User: The target is a polymerase beta nucleotidyltransferase domain-containing protein from the Bacteroidota/Chlorobiota group.

Target sequence: MRKNNKIKTLGIDDFKLVAKIKKILNSQFKNSVEDIYCYGSRISKNNKDSDFDLVLVTTKNLDWKKEYQYSKIIIDLGIENNIVFDPQFISKADLKKFTFHPYIQEVISTGQVI

Starting nanobody, numbered sequentially: QVQLVESGGGLVQAGGSLRLSCAASGLTFSDYTLGWFRQAPGKEREFVAAINPGGGTSYADSVKGRFTISRDNSKNTQYLQMNSLKPEDTAVYYCAARLGFSFRARPFYSYWGQGTQVTVSS

Folding the sequences together gives this model.
């Protein structure tokens, strides 16, 4: 029998929460979020004390007011679950245009897509 | 050591113009979303304008059409051109920077200047 230890489900539960975030945002803002990249030390090291870094890939550019609205929903859900989300936003067009930007390279190469 | 230094603030009459500058040392602005925030006495610090690495800009409704944010990556400097100034624009203006493309609100900017006072007399 494989060892009967608890699976470290924080990654799985965390990813389910991010999938829930995607559903809620797409319901409220009409299919505006195509992908969410989960990256940073919470993913790579499973460090529950670190911020949960997200990049939301949107169909259109968001102005700061829209980013604030999206972020409030994300952060409120994080508070309910004892998670500090750090969301960033980029349009699909900019993601493609700036593939070689060092921040984008870090997110793509180390991140997990939901 | 990262340092952001604002300049260009001062006293101006309503209807006038000012141009704020923010120069950086210790980081390369071209990778950053750059922002301006302001805080009037007794009020919370509020978003004014931002420009991302792709050149996209975003403005608070209260300044649209009057203020213009720009950057000169070769000088590691960003600017806020403020035209048609009103007494309600009176505040301390802060330069801010965050790695990435997002315009987001104040708590997510990593680096801040010490601020420069803008006073608009009626």
């Amino acid at each position: 029998m494989r060892k009967n230890n608890k699976i470290k489900t924080l990654g799985i539960d965390d990813f389910k929460l991010v999938a829930k975030i995607k559903k809620i945002l797409n319901s409220q803002f009409k299919n505006s979020v195509e992908d969410i990249y989960c990256y940073g030390s919470r993913i790579s090291k499973n460090n529950k004390d670190s911020d949960f870094d997200l990049v939301l890939v949107t169909t259109k550019n968001l102005d700061w007011k829209k980013e604030y609205q999206y972020s409030k929903i994300i952060i409120d859900l994080g508070i309910e679950n004892n998670i500090v989300f750090d969301p960033q936003f980029i349009s699909k067009a900019d993601l493609k245009k700036f593939t070689f930007h060092p921040y984008i390279q870090e997110v793509i190469s180390t991140g997990q897509v939901i | 050591q990262v340092q952001l230094v604002e300049s260009g603030g001062g006293l101006v009459q309503a209807g006038g113009s000012l141009r704020l500058s923010c120069a950086a040392s210790g980081l390369t602005f071209s990778d950053y979303t750059l922002g301006w925030f302001r805080q009037a006495p007794g009020k919370e610090r509020e978003f004014v304008a931002a420009i991302n690495p792709g050149g996209g800009t975003s403005y608070a409704d209260s300044v649209k059409g009057r203020f213009t944010i720009s950057r000169d990556n070769s000088k590691n400097t960003q600017y806020l051109q403020m035209n048609s100034l009103k007494p309600e624009d009176t505040a301390v203006y802060y330069c801010a920077a965050r790695l990435g493309f997002s315009f987001r609100a104040r708590p997510f900017y990593s680096y801040w200047g010490q601020g420069t006072q803008v006073t608009v007399s009626s």

Reply: Every structure and outcome here is predicted, and none rests on a binding measurement.

User: What do Gly54Asn and Ser102Arg do to the starting binder?

Reply: Predicted affinity decreases sharply, and no reliable pose emerges. Binder Gly54 in CDR2 only grazes target Phe98, while Ser102 in CDR3 hydrogen-bonds to target Glu67 and rests against Gln88. Arginine may be too long for that space, but either mutation could be responsible. The starting design remains the reference.

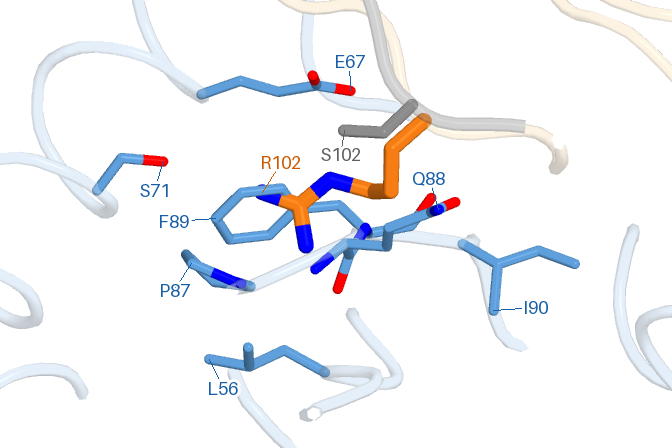
Ser102Arg overlaid on the reference pose, with the old side chain gray, the new one orange and target residues, including Glu67 and Gln88, blue. Throughout, dashed lines are the polar contacts of just the one model drawn; the text counts only contacts that most of the models share.

User: What about Phe101Val?

Reply: It is predicted to be very harmful, leaving the binding mode uncertain. This CDR3 phenylalanine nestles among target Ile90, Phe98, His101 and Ile104, and its backbone hydrogen-bonds to Gln88. Valine is hydrophobic too, but probably too short to fill the pocket.

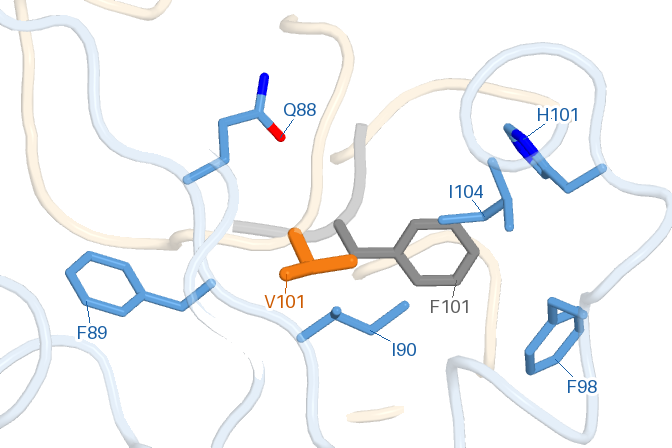
Phe101Val overlaid on the reference pose near target Ile90, Phe98, His101 and Ile104.

User: And Phe101His?

Reply: Predicted affinity again decreases steeply, with no dependable pose. Histidine keeps a flat ring, but a smaller, more polar one, which likely suits the target's isoleucines and phenylalanine poorly.

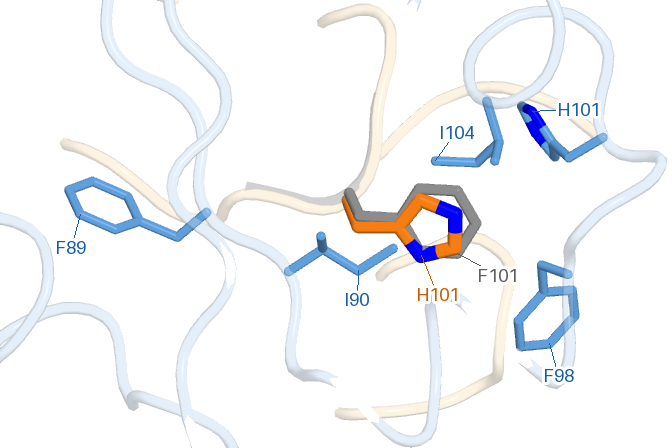
Phe101His on the reference pose beside target Ile90, Phe98 and Ile104.

User: How do Tyr59Leu and Gly100His fare together?

Reply: The pair is predicted to be very harmful, and the model cannot place the binder with confidence. Binder Tyr59 in CDR2 bonds to target Trp64 through its backbone, which leucine could in principle do too. Gly100 in CDR3 lies just within reach of target Gln88 and Tyr103, so a ring there might crowd the loop, though the mutations are not separated.

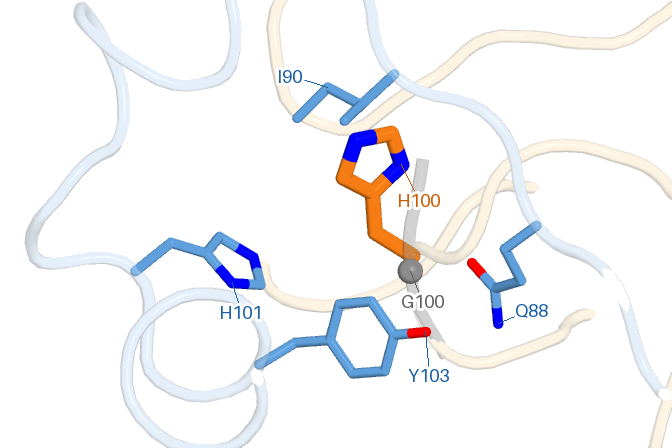
Gly100His superimposed on the reference pose near target Gln88 and Tyr103.

User: What happens with Phe101Tyr?

Reply: Predicted affinity decreases greatly, again without a trustworthy pose. The only addition is a hydroxyl, which may lack room or a bonding partner around target Ile90, Phe98 and Ile104. With valine and histidine, this suggests a pocket selective for both size and nonpolar character. The binder keeps Phe101.

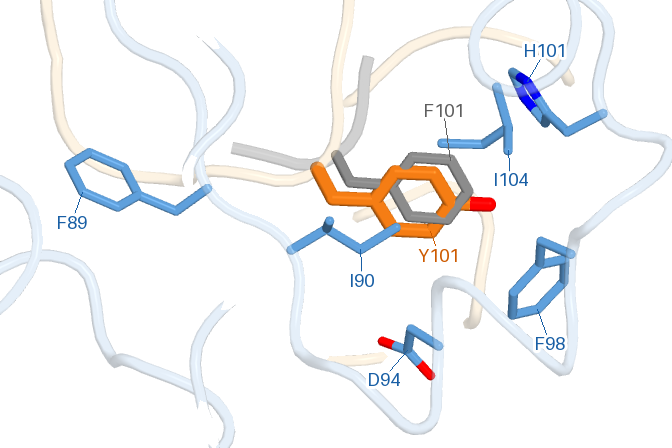
Tyrosine replacing binder Phe101 on the reference pose, with target Ile90, Asp94, Phe98 and Ile104.

User: What do Ser30Gly and Ala105Lys do?

Reply: Together they are predicted to be very harmful, and the pose is unresolved. Binder Ser30 in CDR1 brushes target His101, and Ala105 in CDR3 brushes target Tyr68. Such light contacts do not explain so large a loss.

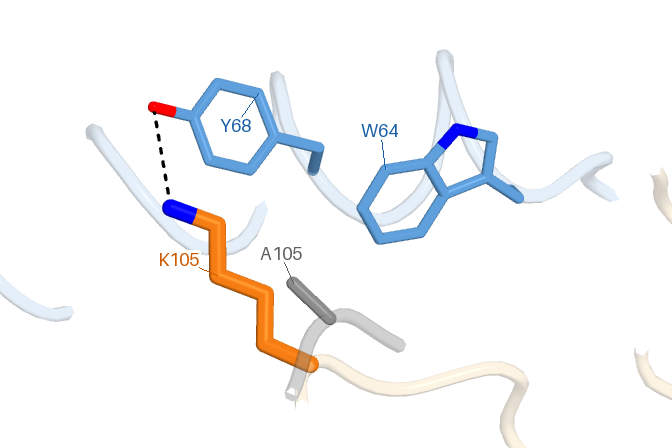
Ala105Lys beside target Trp64 and Tyr68.

User: How about Gly54Pro?

Reply: It is predicted to be harmful. Proline settles against target Asp94 and Phe98, where glycine made only glancing contact. However, binder Arg98 loses its salt bridge to target Asp86, and binder Arg104 stops packing against target Glu67. A stiffer CDR2 may tilt the binder, costing more than the new contact supplies.

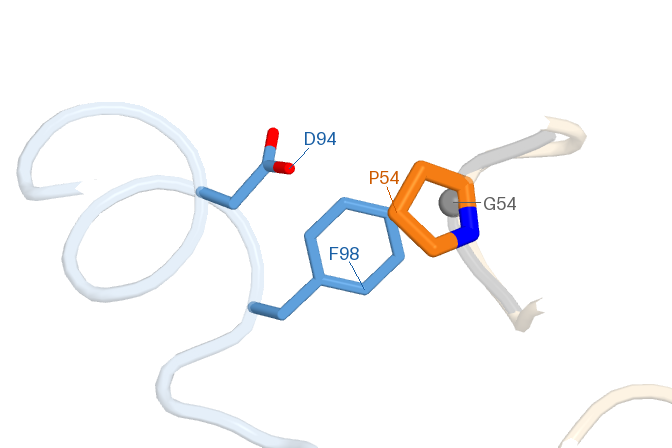
Gly54Pro with target Asp94 and Phe98.

User: What comes of Phe103Tyr with Tyr109Lys?

Reply: Predicted affinity increases, and this design becomes the reference. Both positions are in CDR3. Binder Tyr103 keeps phenylalanine's packing against target Asp63, Trp64 and Glu67, and its backbone bond to Glu67. Tyr109 had no lasting contact, whereas Lys109 forms salt bridges with target Asp51, Asp53 and Asp86. Binder Arg106 also pairs with Asp86, while binder Ser102 loses its hydrogen bond to Glu67 and Arg104 its packing there. Positive charge facing an acidic cluster is a plausible explanation, although neither mutation is tested alone.

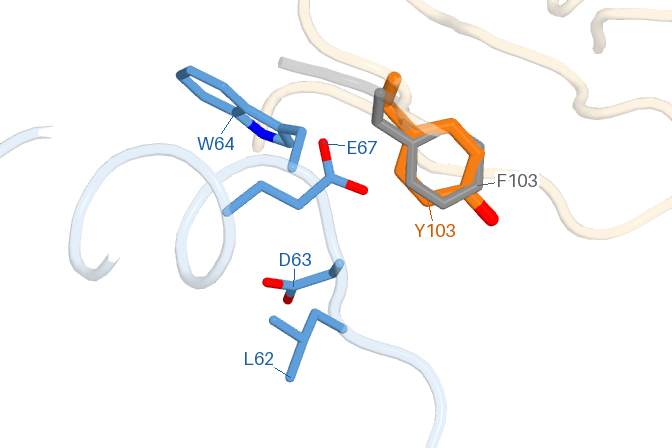
Phe103Tyr among target Leu62, Asp63, Trp64 and Glu67.

User: What about Gly54Arg and Gly100Thr on that reference?

Reply: Predicted affinity decreases sharply. The binder adopts a different pose, in which neither new residue keeps hold of the target. The glycines lay lightly against target Phe98 and against Gln88 and Tyr103, respectively. They may provide clearance or backbone shapes that larger residues cannot, but their individual roles are unclear.

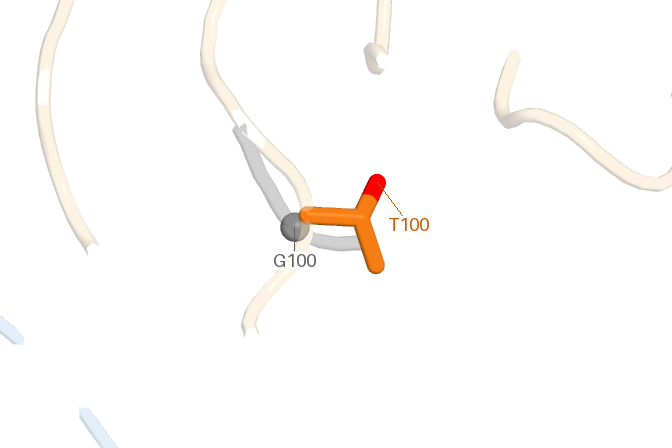
Gly100Thr with the old binder laid onto the new pose and no target residue close enough to draw.

User: And Tyr59Ile with Tyr103Lys?

Reply: This combination is predicted to be very harmful and yields no convincing pose. Lysine might seem suited to target Asp63 and Glu67, but it removes the binder ring that lies against them and Trp64. Isoleucine could also disturb the backbone bond from binder position 59 to Trp64, so the cause is unsettled.

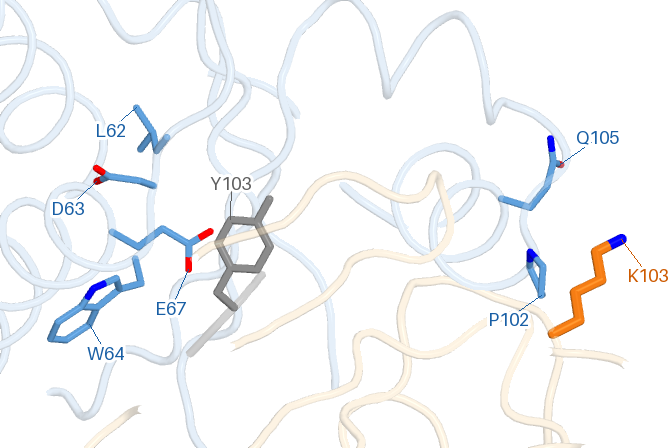
Binder Tyr103Lys overlaid on the reference pose near target Asp63, Trp64 and Glu67.

User: What is the effect of Asp31Thr and Ser102Tyr?

Reply: Predicted affinity decreases greatly, and the placement becomes unreliable. In the reference, the backbone of CDR1 Asp31 bonds to target His101, and the residue leans on Pro102. Binder Ser102 sits against target Gln88 and bonds to the Phe89 backbone. Like arginine earlier, tyrosine may overfill this spot, though both come with a second mutation.

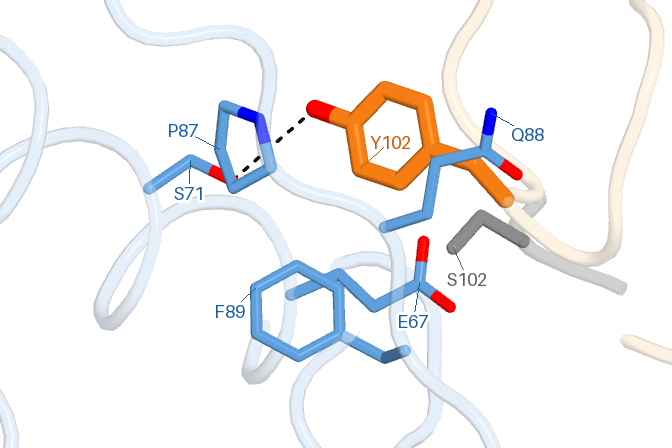
Ser102Tyr near target Glu67, Gln88 and Phe89.

User: How does Pro53Met do?

Reply: It is predicted to be very harmful. Methionine at this CDR2 position still touches target His101, as proline did. But binder Asp31 loses its contacts with target His101 and Pro102, and binder Phe101 no longer packs against His101. The compact proline probably lets all three loops gather around that histidine.

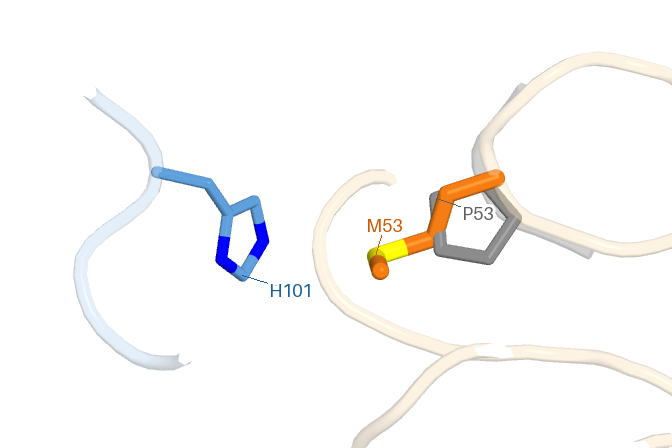
Pro53Met next to target His101.

User: What about Leu99Pro with Lys109Glu?

Reply: A large decrease in predicted affinity follows. In CDR3, Pro99 retains the backbone bond to target Gln88 but gives up leucine's packing on target Tyr103. Glu109 replaces the binder's salt bridges with a negative charge close to target Asp51 and Asp86. Repulsion and lost packing could both contribute.

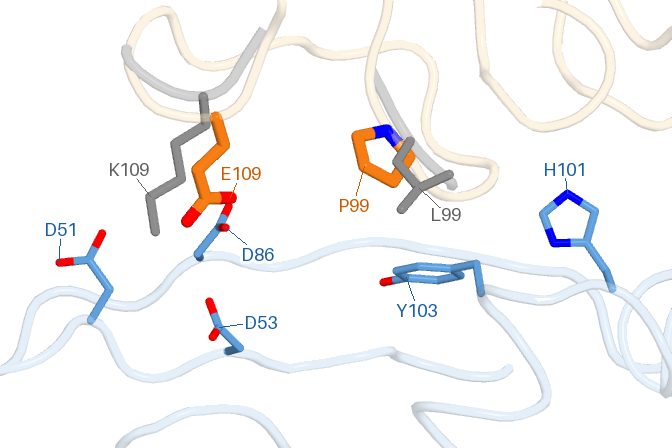
Lys109Glu and Leu99Pro with target Asp51, Asp53, Asp86 and Tyr103.

User: What does Arg104Tyr do?

Reply: It is predicted to be helpful and is carried into the reference. In CDR3, Arg104 packed only against target Ser71. Tyrosine spreads across Trp64, Glu67, Tyr68 and Ser71 and preserves the backbone bond to Glu67. Its broad ring probably fits this aromatic helix face better than a flexible, charged chain. Elsewhere, binder Arg106 trades its Asp86 salt bridge for a bond to the target's Phe85 backbone, and binder Tyr59 loses its bond to Trp64.

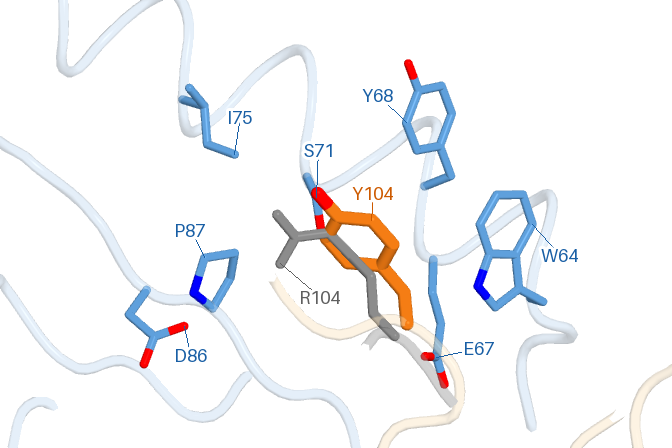
Arg104Tyr with target Trp64, Glu67, Tyr68 and Ser71.

User: And Tyr103Trp in the binder?

Reply: Predicted affinity decreases. Tryptophan keeps tyrosine's contacts with target Asp63, Trp64 and Glu67, and adds hydrogen bonds to Glu67 and the Leu62 backbone. Binder Ser58, though, stops packing against Asp63. The larger ring may nudge its neighbors, but the contacts do not fully explain the loss. Tyrosine stays.

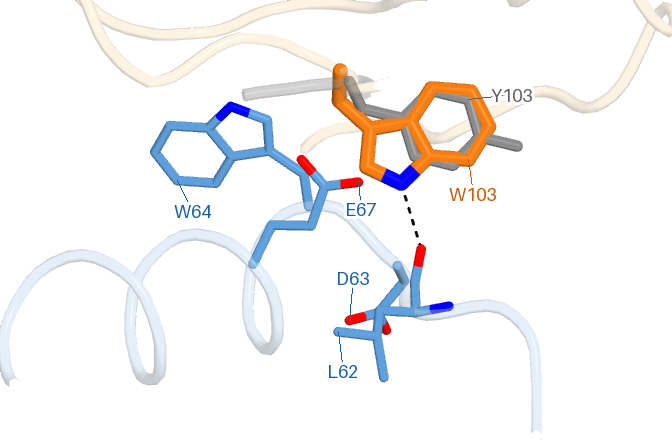
Binder Tyr103Trp among target Leu62, Asp63, Trp64 and Glu67.

User: How do Ser58Asn and Tyr104His turn out?

Reply: They are predicted to be very harmful, with no well-defined pose. Ser58 in CDR2 touches target Asp63 and bonds to the Trp64 backbone, an arrangement the longer asparagine may upset. Histidine would also offer the target helix less surface than binder Tyr104 does. Either change could account for the result.

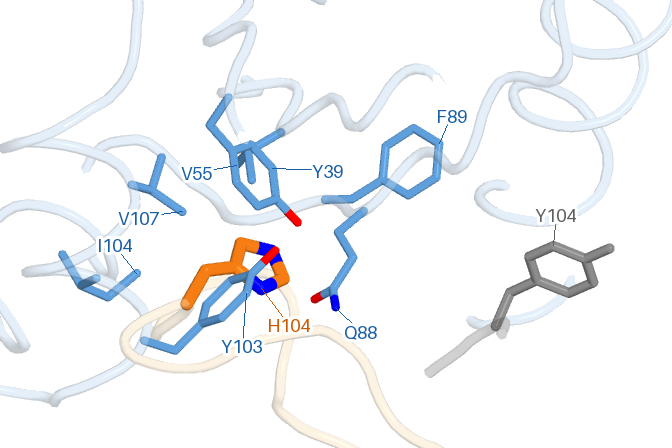
Tyr104His in the variant laid onto the reference pose, with target Gln88, Phe89, Tyr103 and Ile104.

User: What about Leu99Arg with Ser110Ala?

Reply: Predicted affinity increases, and both mutations join the reference. Binder Arg99 keeps leucine's backbone bond to target Gln88 and its packing on target Tyr103, and adds a salt bridge to Glu106. Arginine can lay its long stem against a ring while its charged tip reaches an acid. Binder Phe101 also gains contact with target Tyr103, and Ser30 takes over from Asp31 in bonding to target His101. CDR3 position 110 makes no lasting contact before or after, so arginine is the likelier contributor, though it is not isolated.

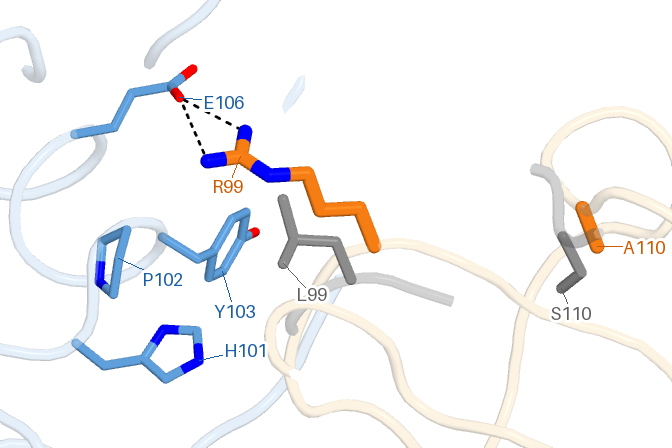
Leu99Arg and Ser110Ala with target His101, Tyr103 and Glu106.

User: What do Arg99His and Tyr103Glu do?

Reply: The pair is predicted to be very harmful. Binder His99 keeps the contacts with target Gln88 and Tyr103 but loses the Glu106 salt bridge. Binder Glu103 bonds to the target's Trp64 backbone, yet surrenders the ring's packing and brings a negative charge near Glu67. Both changes appear poorly matched to this acidic surface.

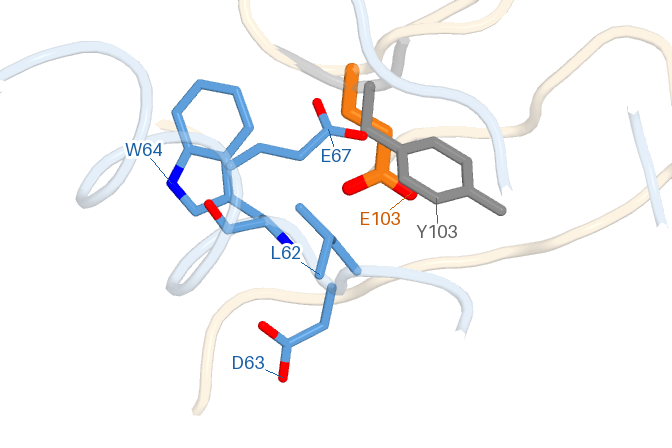
Binder Tyr103Glu near target Asp63, Trp64 and Glu67.

User: And Arg98Leu with Lys109Arg?

Reply: Predicted affinity decreases sharply. In CDR3, Arg98 paired with target Asp86 and lay against Gln88, while Lys109 paired with Asp51 and Asp86. The pose shifts, neither replacement holds a contact, and binder Phe101 loses its backbone bond to Gln88. Removing the charge at 98 is a plausible cause, but arginine may also fit poorly at 109.

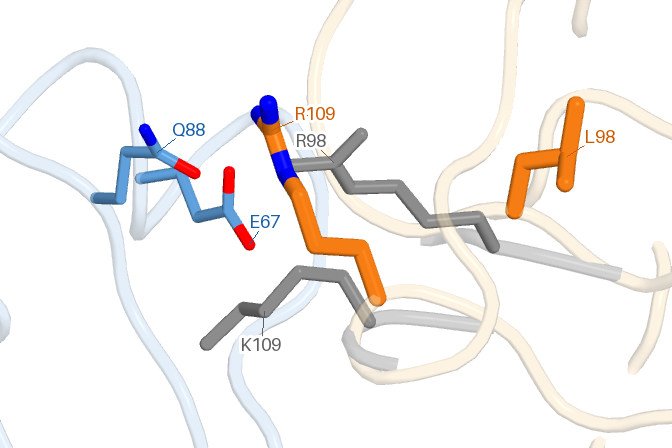
Lys109Arg and Arg98Leu with the old binder laid onto the new pose, near target Glu67 and Gln88.

User: Which design is best overall?

Reply: It is the reference carrying Leu99Arg, Phe103Tyr, Arg104Tyr, Tyr109Lys and Ser110Ala. Its predicted affinity is far above that of the starting design, and its interface is modelled with confidence.

Final sequence: QVQLVESGGGLVQAGGSLRLSCAASGLTFSDYTLGWFRQAPGKEREFVAAINPGGGTSYADSVKGRFTISRDNSKNTQYLQMNSLKPEDTAVYYCAARRGFSYYARPFKAYWGQGTQVTVSS

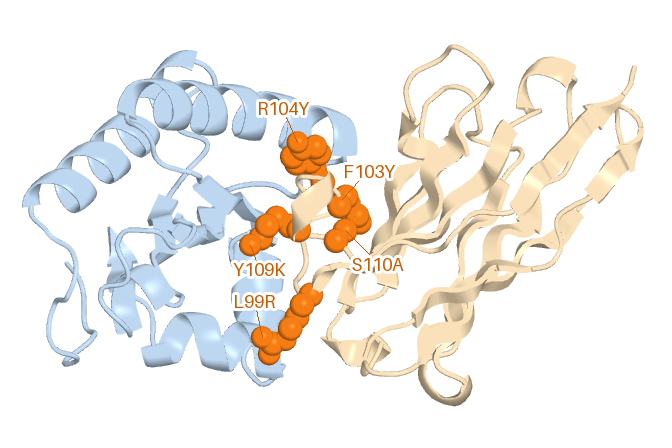
The whole final complex, with the target pale blue, the binder pale orange and side chains that differ from the start as orange spheres.

User: What does this target want from a binder?

Reply: The predictions favor a CDR3 that combines well-fitted rings with positive charges. Binder Phe101 fills the pocket of target Ile90, Phe98, His101 and Ile104, where valine, histidine and tyrosine all fare much worse. Tyrosines at binder 103 and 104 cover the helix around target Trp64 and Glu67. Binder Arg98 and Lys109 meet the acidic patch around target Asp86, and Arg99 reaches Glu106. Backbone bonds from CDR3 to target Gln88 and Glu67 support this arrangement, while framework Phe47 and Asp61 contact target Trp64 and Lys65.

The predictions also favor keeping binder Pro53 and Gly54 and, on the weaker evidence of paired mutations, small residues at 58, 100 and 102. They argue against acids at binder 103 or 109, which face the target's own negative charges, and against extra bulk such as Met53 or Trp103, even where it preserves or adds local contacts.